# Minibinder design against a Hyphomonas host attachment protein

The target is a host attachment protein from Hyphomonas, possibly a single domain of it. Its site combines a surface of β-strands with nearby loops and the start of a helix.

Target sequence: MKLKNGTWVIVCDAGKFLLLENNGDQDVMDLRVVDHEEVANPRTSEQGTARPGRFQKTSDRRGSTVETDWHALGEIRFAEDLADRLDRWAGQDRFDGLVIVADSRTMGVLRTALSEQVKTRVLAEIQKDYAHRTIEFIEDALAKA

Starting 63-residue binder: DRLFRYIAEYYDLKEAEQVALDEDGIYLKKDGREYLPPIMLFRSEEEMERIYEKIKRYIEENR

A model of the two together, with the target as the first chain:
Amino acid sequence: MKLKNGTWVIVCDAGKFLLLENNGDQDVMDLRVVDHEEVANPRTSEQGTARPGRFQKTSDRRGSTVETDWHALGEIRFAEDLADRLDRWAGQDRFDGLVIVADSRTMGVLRTALSEQVKTRVLAEIQKDYAHRTIEFIEDALAKA
Amino acid sequence: DRLFRYIAEYYDLKEAEQVALDEDGIYLKKDGREYLPPIMLFRSEEEMERIYEKIKRYIEENR
């Protein structure tokens, strides 16, 4: 696909998002970081559900049913918070067009949570988990989409 | 270096204790917490490695 200058691209999964803006044009895509957010690892090594730390090799892994439930609730809240942010940005006329890139679960929550003013600006929904890819990879994938 | 300044501000690198790099990306330790700047912040693996080296030098120089 081709993106106009100033088009926004959101790449997200259950725990993070990346907001990109095309500083290029329809011929040369040039996505640049505007903002990002991630769920911070909590200090819960004693009793919490934190994933193992790289600098603490004896940290417990989380895989219990309780841990799964907490992750699922956090995933819904994170996507709803992103939808609220997008609604505020749309009301401020910060973007005219939006491409959303997310795994199928995150995309499903966003579709339910996004305001009508944001939805009218959505140019495309790409159901791919690209939140672990570089910007060059994302640019190449979007160009082929 | 816009990306390094963005990361330095977002993660407050003045308070960072350690940094490491592996196949999953850059790991930062600060105040007993671990932060993983998303790989998607970086244009390429080469840029991620370059930023890692800048962070490493910054931490070493501020000890």
């Amino acid at each position: 696909m081709k993106l106009k200058n100033g088009t926004w691209v959101i790449v997200c999964d259950a725990g993070k998002f990346l907001l990109l803006e095309n500083n290029g044009d329809q011929d040369v895509m040039d996505l640049r970081v505007v903002d990002h957010e991630e769920v911070a690892n909590p200090r819960t090594s004693e009793q919490g559900t934190a994933r193992p730390g790289r600098f603490q090799k004896t940290s417990d892994r989380r895989g219990s049913t309780v841990e799964t439930d907490w992750h699922a609730l956090g995933e819904i809240r994170f996507a709803e918070d992103l939808a609220d942010r997008l609604d505020r940005w749309a009301g401020q006329d910060r973007f005219d067009g939006l491409v959303i890139v997310a795994d199928s679960r995150t995309m499903g929550v966003l579709r339910t949570a996004l305001s009508e003013q944001v939805k009218t600006r959505v140019l495309a929904e790409i159901q791919k988990d690209y939140a672990h890819r570089t910007i060059e990879f994302i640019e190449d994938a979007l160009a082929k989409a | 270096d816009r990306l390094f300044r963005y990361i330095a501000e977002y993660y407050d690198l003045k308070e960072a204790e350690q940094v490491a790099l592996d196949e999953d990306g850059i790991y930062l330790k600060k105040d007993g917490r671990e932060y993983l700047p998303p790989i998607m912040l970086f244009r390429s693996e080469e840029e991620m490695e370059r930023i890692y080296e800048k962070i490493k030098r910054y931490i070493e120089e501020n000890r």

All structures and effects on binding here are computed, not measured.

In the starting model, the binder's first helix sets Tyr6, Tyr10 and Tyr11 around target His36. Binder residues 38 to 43 run across the target's strands and along its Ala131 to Glu139 stretch, while the binder's strands meet target Arg54 and Phe55. Each step is compared with the template, the best design so far, which is initially the starting binder.

## Y10W

Replacing Tyr10 in the binder's first helix with tryptophan is predicted to be very damaging. Tyrosine lies against target His36 and hydrogen bonds to its backbone, whereas tryptophan only grazes target Glu38, and the binder shifts. The double ring may be too bulky here.

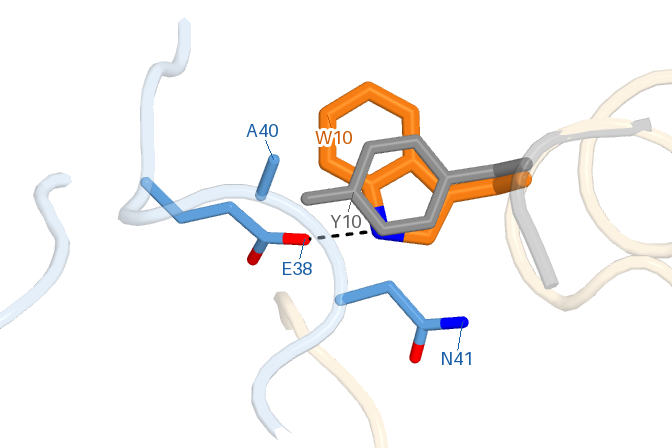
Y10W near target Glu38, Ala40 and Asn41, with the old binder laid onto the new pose, the old side chain gray, the new one orange and target residues blue. These views use one predicted model apiece and draw its polar contacts as dashes; the text goes by what most predictions agree on, which may be fewer bonds.

## Y10F

With phenylalanine at the same position, predicted affinity is lower. The ring still rests on target His36, but without a hydroxyl it cannot hydrogen bond to the backbone, which plausibly accounts for the cost in this setting.

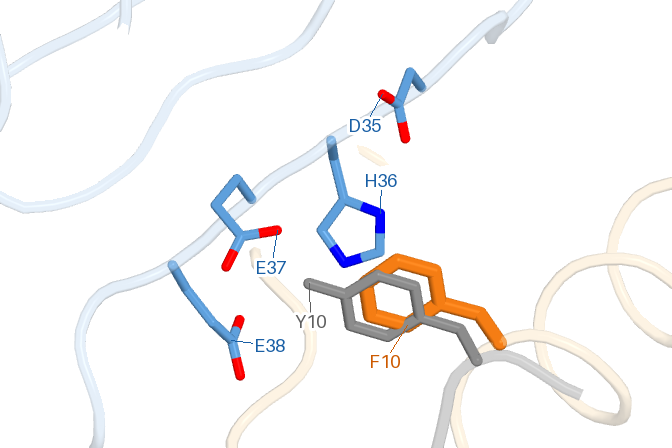
Y10F beside target Asp35, His36, Glu37 and Glu38.

## Y11F and V19L

Changing the binder's helical Tyr11 to phenylalanine and first-strand Val19 to leucine greatly reduces predicted binding. Tyr11 hydrogen bonds to target His36 and Glu38, while Val19 only brushes target Phe55. The variant cannot be placed reliably. The missing hydroxyl is a reasonable suspect, though neither change is tested alone.

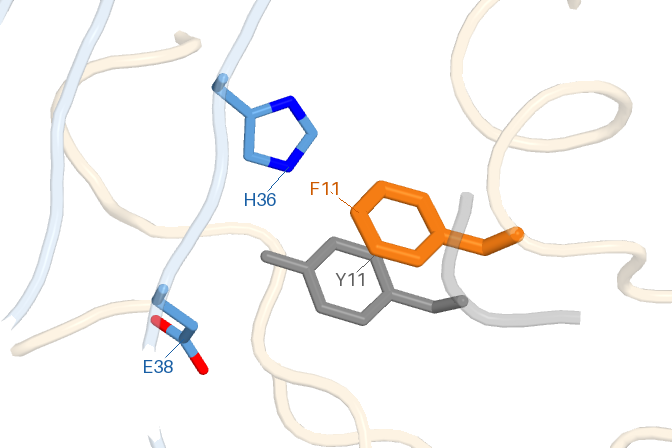
Y11F with target His36 and Glu38.

## R33L

The modelled interaction gets weaker when leucine replaces Arg33 in the binder's third strand. Neither residue holds a stable contact with the target, so the effect seems indirect. The binder moves, and its Tyr6 and Tyr11 lose hydrogen bonds to target His36, although its Asp24 now meets target His132.

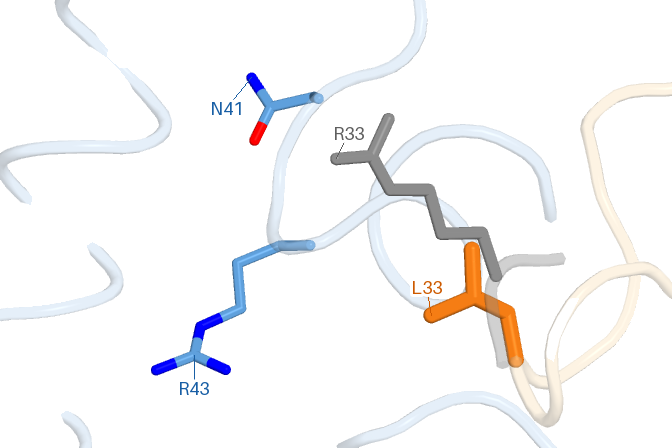
R33L with target Asn41 and Arg43.

## L36V and M40L

Valine for Leu36 in the binder's third strand, with leucine for Met40 in the following loop, lowers predicted affinity. Position 36 stays marginal to the interface. Met40 reaches target Val11, Lys16, Phe17, Leu18 and Ala131. Leucine keeps Val11, Leu18 and the backbone hydrogen bond to target Arg133, but trades the others for Ile138. Flexible, unbranched methionine may fit this patch better, though the two changes cannot be separated.

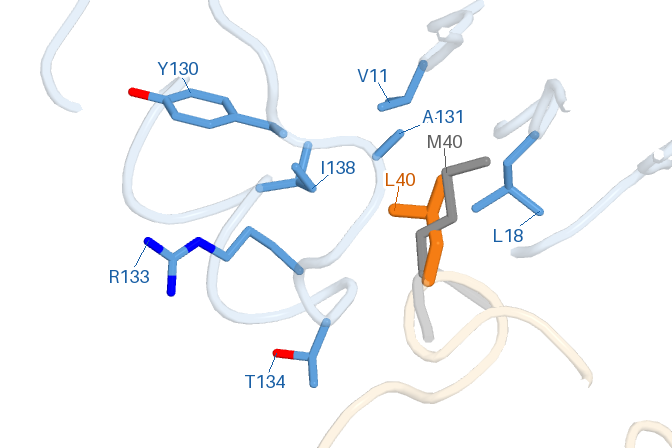
M40L among target Val11, Leu18, Ala131, Arg133 and Ile138.

## Y10A and Y27T

Alanine at binder position 10 and threonine at second-strand position 27 are together predicted to be very damaging. They remove the rings that lie on target His36 and on target Arg54 and Phe55, respectively. No dependable bound arrangement emerges, so the new contacts are unknown.

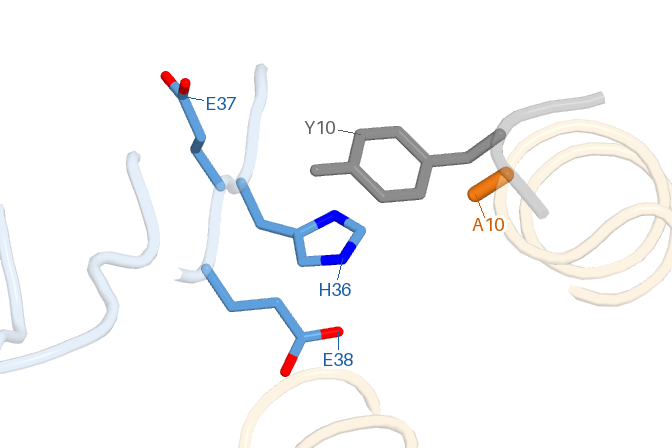
Y10A with target His36, Glu37 and Glu38.

## Y11N and P37K

Predicted binding drops sharply with asparagine for binder Tyr11 and lysine for third-strand Pro37. Asparagine is probably too short to bridge target His36 and Glu38 as tyrosine does. Pro37 hardly reaches target Glu38, but may constrain the binder's backbone. The variant's placement is too uncertain to check either idea.

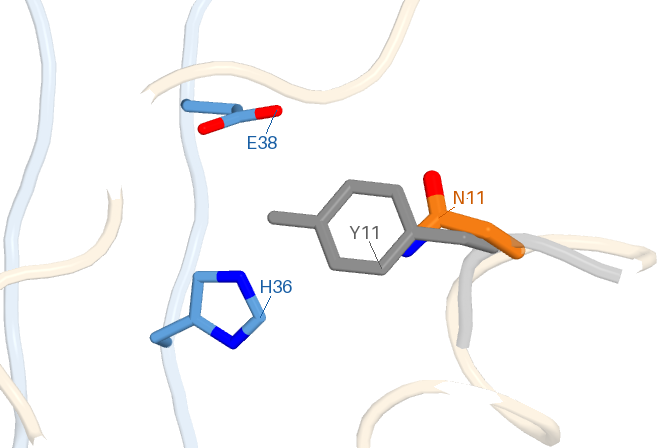
Y11N near target His36 and Glu38, with the variant laid onto the earlier design's pose.

## I39Y

Tyrosine in place of the binder's loop residue Ile39 makes the modelled interaction much weaker. Isoleucine sits against target His132 and Thr134, and tyrosine keeps both while adding Arg133. These contacts do not explain the loss, but they show that touching more of the target need not help.

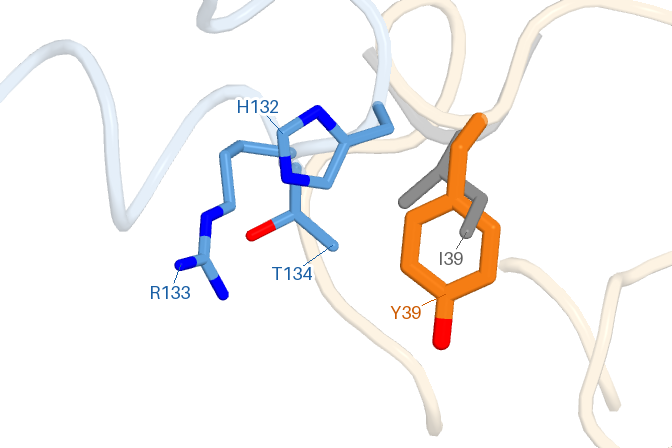
I39Y beside target His132, Arg133 and Thr134.

## L28Y and K29Y

Tyrosines at positions 28 and 29 of the binder's second strand reduce predicted binding. Lys29 lies against target Phe55 and Leu28 skims it, but neither new ring settles on the target. Binder Pro38 also trades target His36 for Glu38, and binder Leu41 loses target Val33, suggesting that the disturbance spreads.

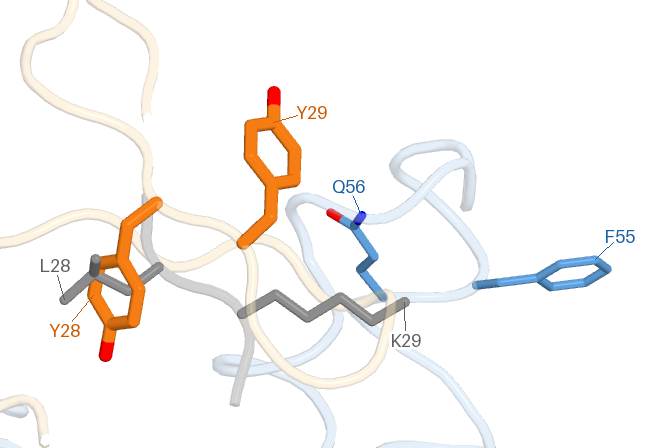
L28Y and K29Y with target Phe55 and Gln56.

## D12G and K29L

Glycine for the binder's loop residue Asp12, paired with leucine for Lys29, is predicted to be damaging. Position 12 has no lasting target contact in either form, and position 29 loses target Phe55. The binder shifts, gaining contacts with target Glu38 but losing hydrogen bonds to His36. Glycine might loosen the end of the helix, though its role is not isolated.

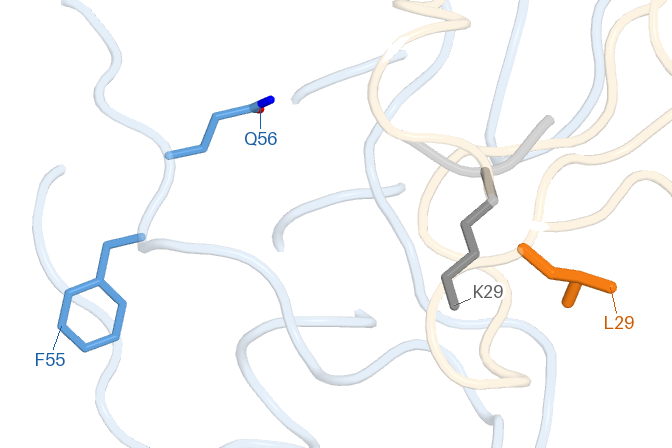
K29L with target Phe55 and Gln56.

## Y10F and Y27G

Phenylalanine at binder position 10 with glycine at 27 leaves predicted binding about unchanged, and the template is kept. Phe10 stays on target His36 without the hydrogen bond, and Gly27 gives up target Arg54 and Phe55. The contacts leave unexplained why the pair fares better than Y10F alone, but neither the Tyr10 hydroxyl nor the Tyr27 ring appears indispensable.

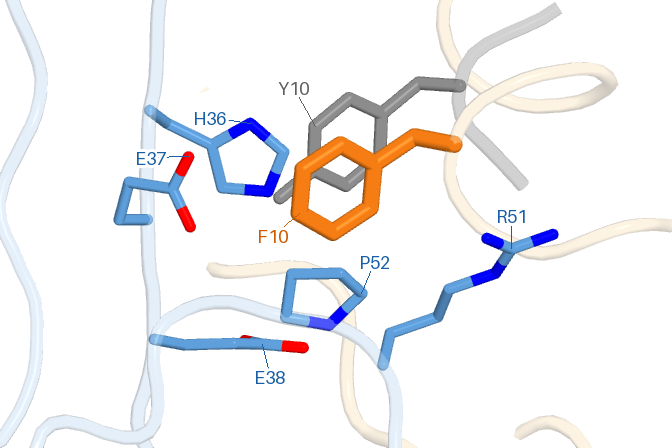
Y10F with target His36, Glu37, Glu38, Arg51 and Pro52.

## L3M

With methionine for Leu3 in the binder's first helix, predicted affinity is higher. Leucine makes no consistent target contact, whereas methionine reaches target Val33. Its longer nonpolar chain probably extends the hydrophobic cluster that binder Tyr6 and Leu41 form there. This design becomes the template.

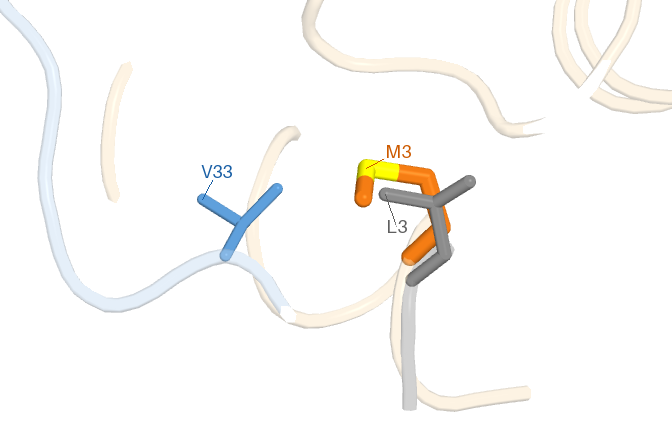
L3M beside target Val33.

## V19A and K29L

Alanine for binder Val19 and leucine for Lys29 greatly weaken the modelled interaction. In this template neither strand position engages the target steadily, and neither replacement does. The binder shifts, its Pro38 leaves target Lys16 and His36, and its Met40 loses target Val11 while gaining other contacts. A smaller residue at 19 may alter the binder's internal packing.

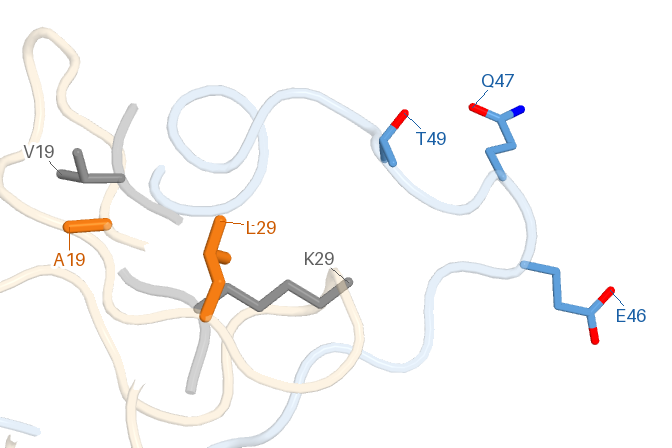
V19A and K29L with target Glu46, Gln47 and Thr49.

## K29L and P37A

Leucine for binder Lys29 and alanine for third-strand Pro37 are together predicted to be advantageous. The binder repositions, but neither site has a stable target contact before or after, so the contacts offer no explanation. Since K29L also appears in two unfavorable pairs, the credit belongs only to this combination. Both changes join L3M in the template.

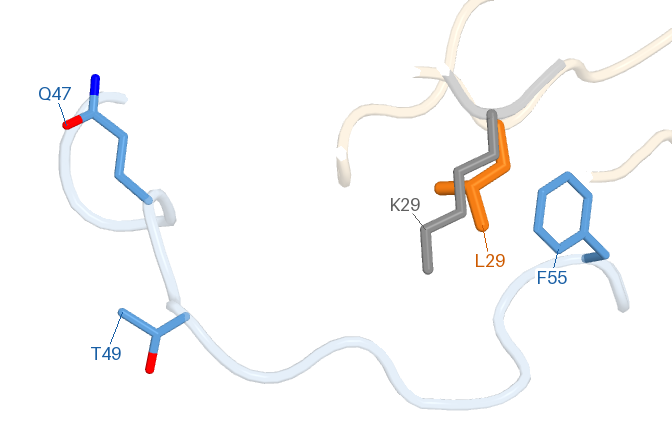
K29L with target Gln47, Thr49 and Phe55.

## Y10N and L41H

Predicted affinity is far lower with asparagine for binder Tyr10 and histidine for loop residue Leu41. Asn10 hydrogen bonds to the side chain of target His36 instead of its backbone. His41 keeps target His36 and gains Leu18 and a hydrogen bond to Glu38, but leaves Val33. Both the lost ring and a polar group on a hydrophobic patch could contribute.

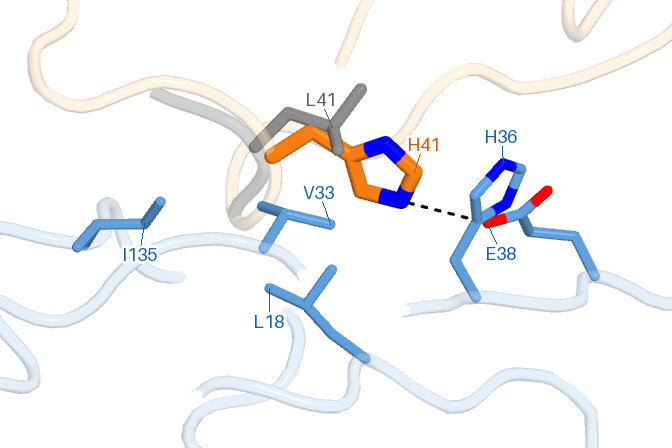
L41H among target Leu18, Val33, His36, Glu38 and Ile135.

## L41E

Glutamate alone at binder position 41 is predicted to be very damaging. Leucine nestles against target Val33 and His36, while glutamate only skirts target Leu18, Val33 and Ile135, probably because burying a charge there is costly. The binder moves, and its Tyr10 and Tyr11 lose hydrogen bonds to His36. A salt bridge gained between binder Asp22 and target Arg54 does not compensate.

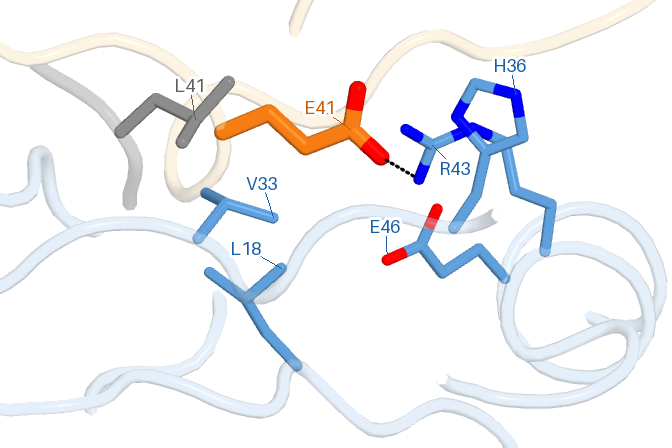
L41E with target Leu18, Val33 and His36.

## Y10H and I39T

Histidine for binder Tyr10 and threonine for Ile39 are predicted to be tolerated, with no clear gain, so the template stays. His10 keeps a ring on target His36 without the backbone hydrogen bond, and Thr39 only brushes target His132 to Thr134. A new contact between binder Tyr6 and target Asp35 may offset these losses.

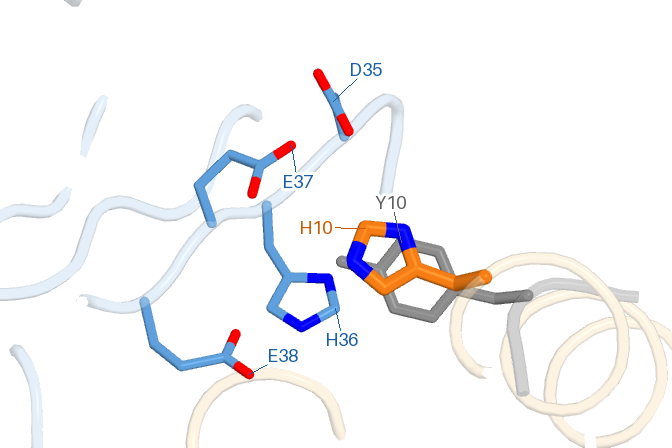
Y10H beside target Asp35, His36, Glu37 and Glu38.

## The resulting design

The best design overall carries L3M, K29L and P37A. Its predicted binding is much improved over the start, and its interface is modelled with confidence.

Final sequence: DRMFRYIAEYYDLKEAEQVALDEDGIYLLKDGREYLAPIMLFRSEEEMERIYEKIKRYIEENR

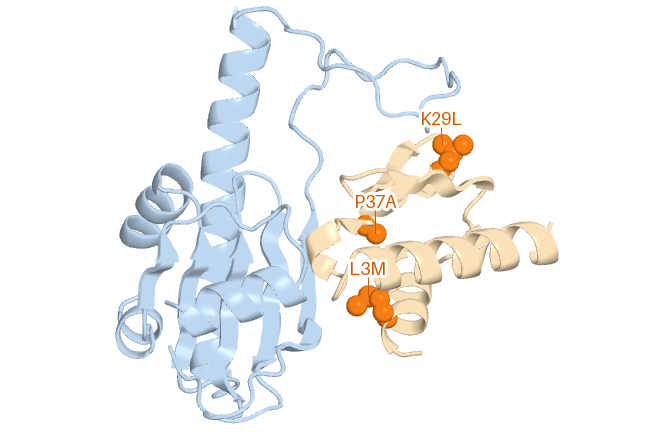
The final complex, with the target pale blue, the binder pale orange and the side chains changed by L3M, K29L and P37A as orange spheres.

## What the target wants from a binder

The predictions favor aromatic side chains at binder positions 6, 10 and 11 around target His36. Position 10 suits a single ring: tyrosine is the safest choice, with phenylalanine and histidine tolerated in particular pairs. Tyr11 also hydrogen bonds to target Glu38, and both pairs that replace it fare badly.

Target Val33 and Leu18 favor nonpolar partners, supplied by binder Met3, Met40 and Leu41. Alongside them, binder Ile39 rests on target His132 and Thr134, the backbone of binder Phe42 and Arg43 pairs with target Ile135 and Glu136, and that arginine forms a salt bridge with target Glu139. Contacts with target Arg54 and Phe55 appear dispensable.

The predictions argue against tryptophan at binder position 10, tyrosine at 39 and a negative charge at 41. Changes away from the interface can move the whole binder, and are best avoided when they pull it off target His36 and Val33.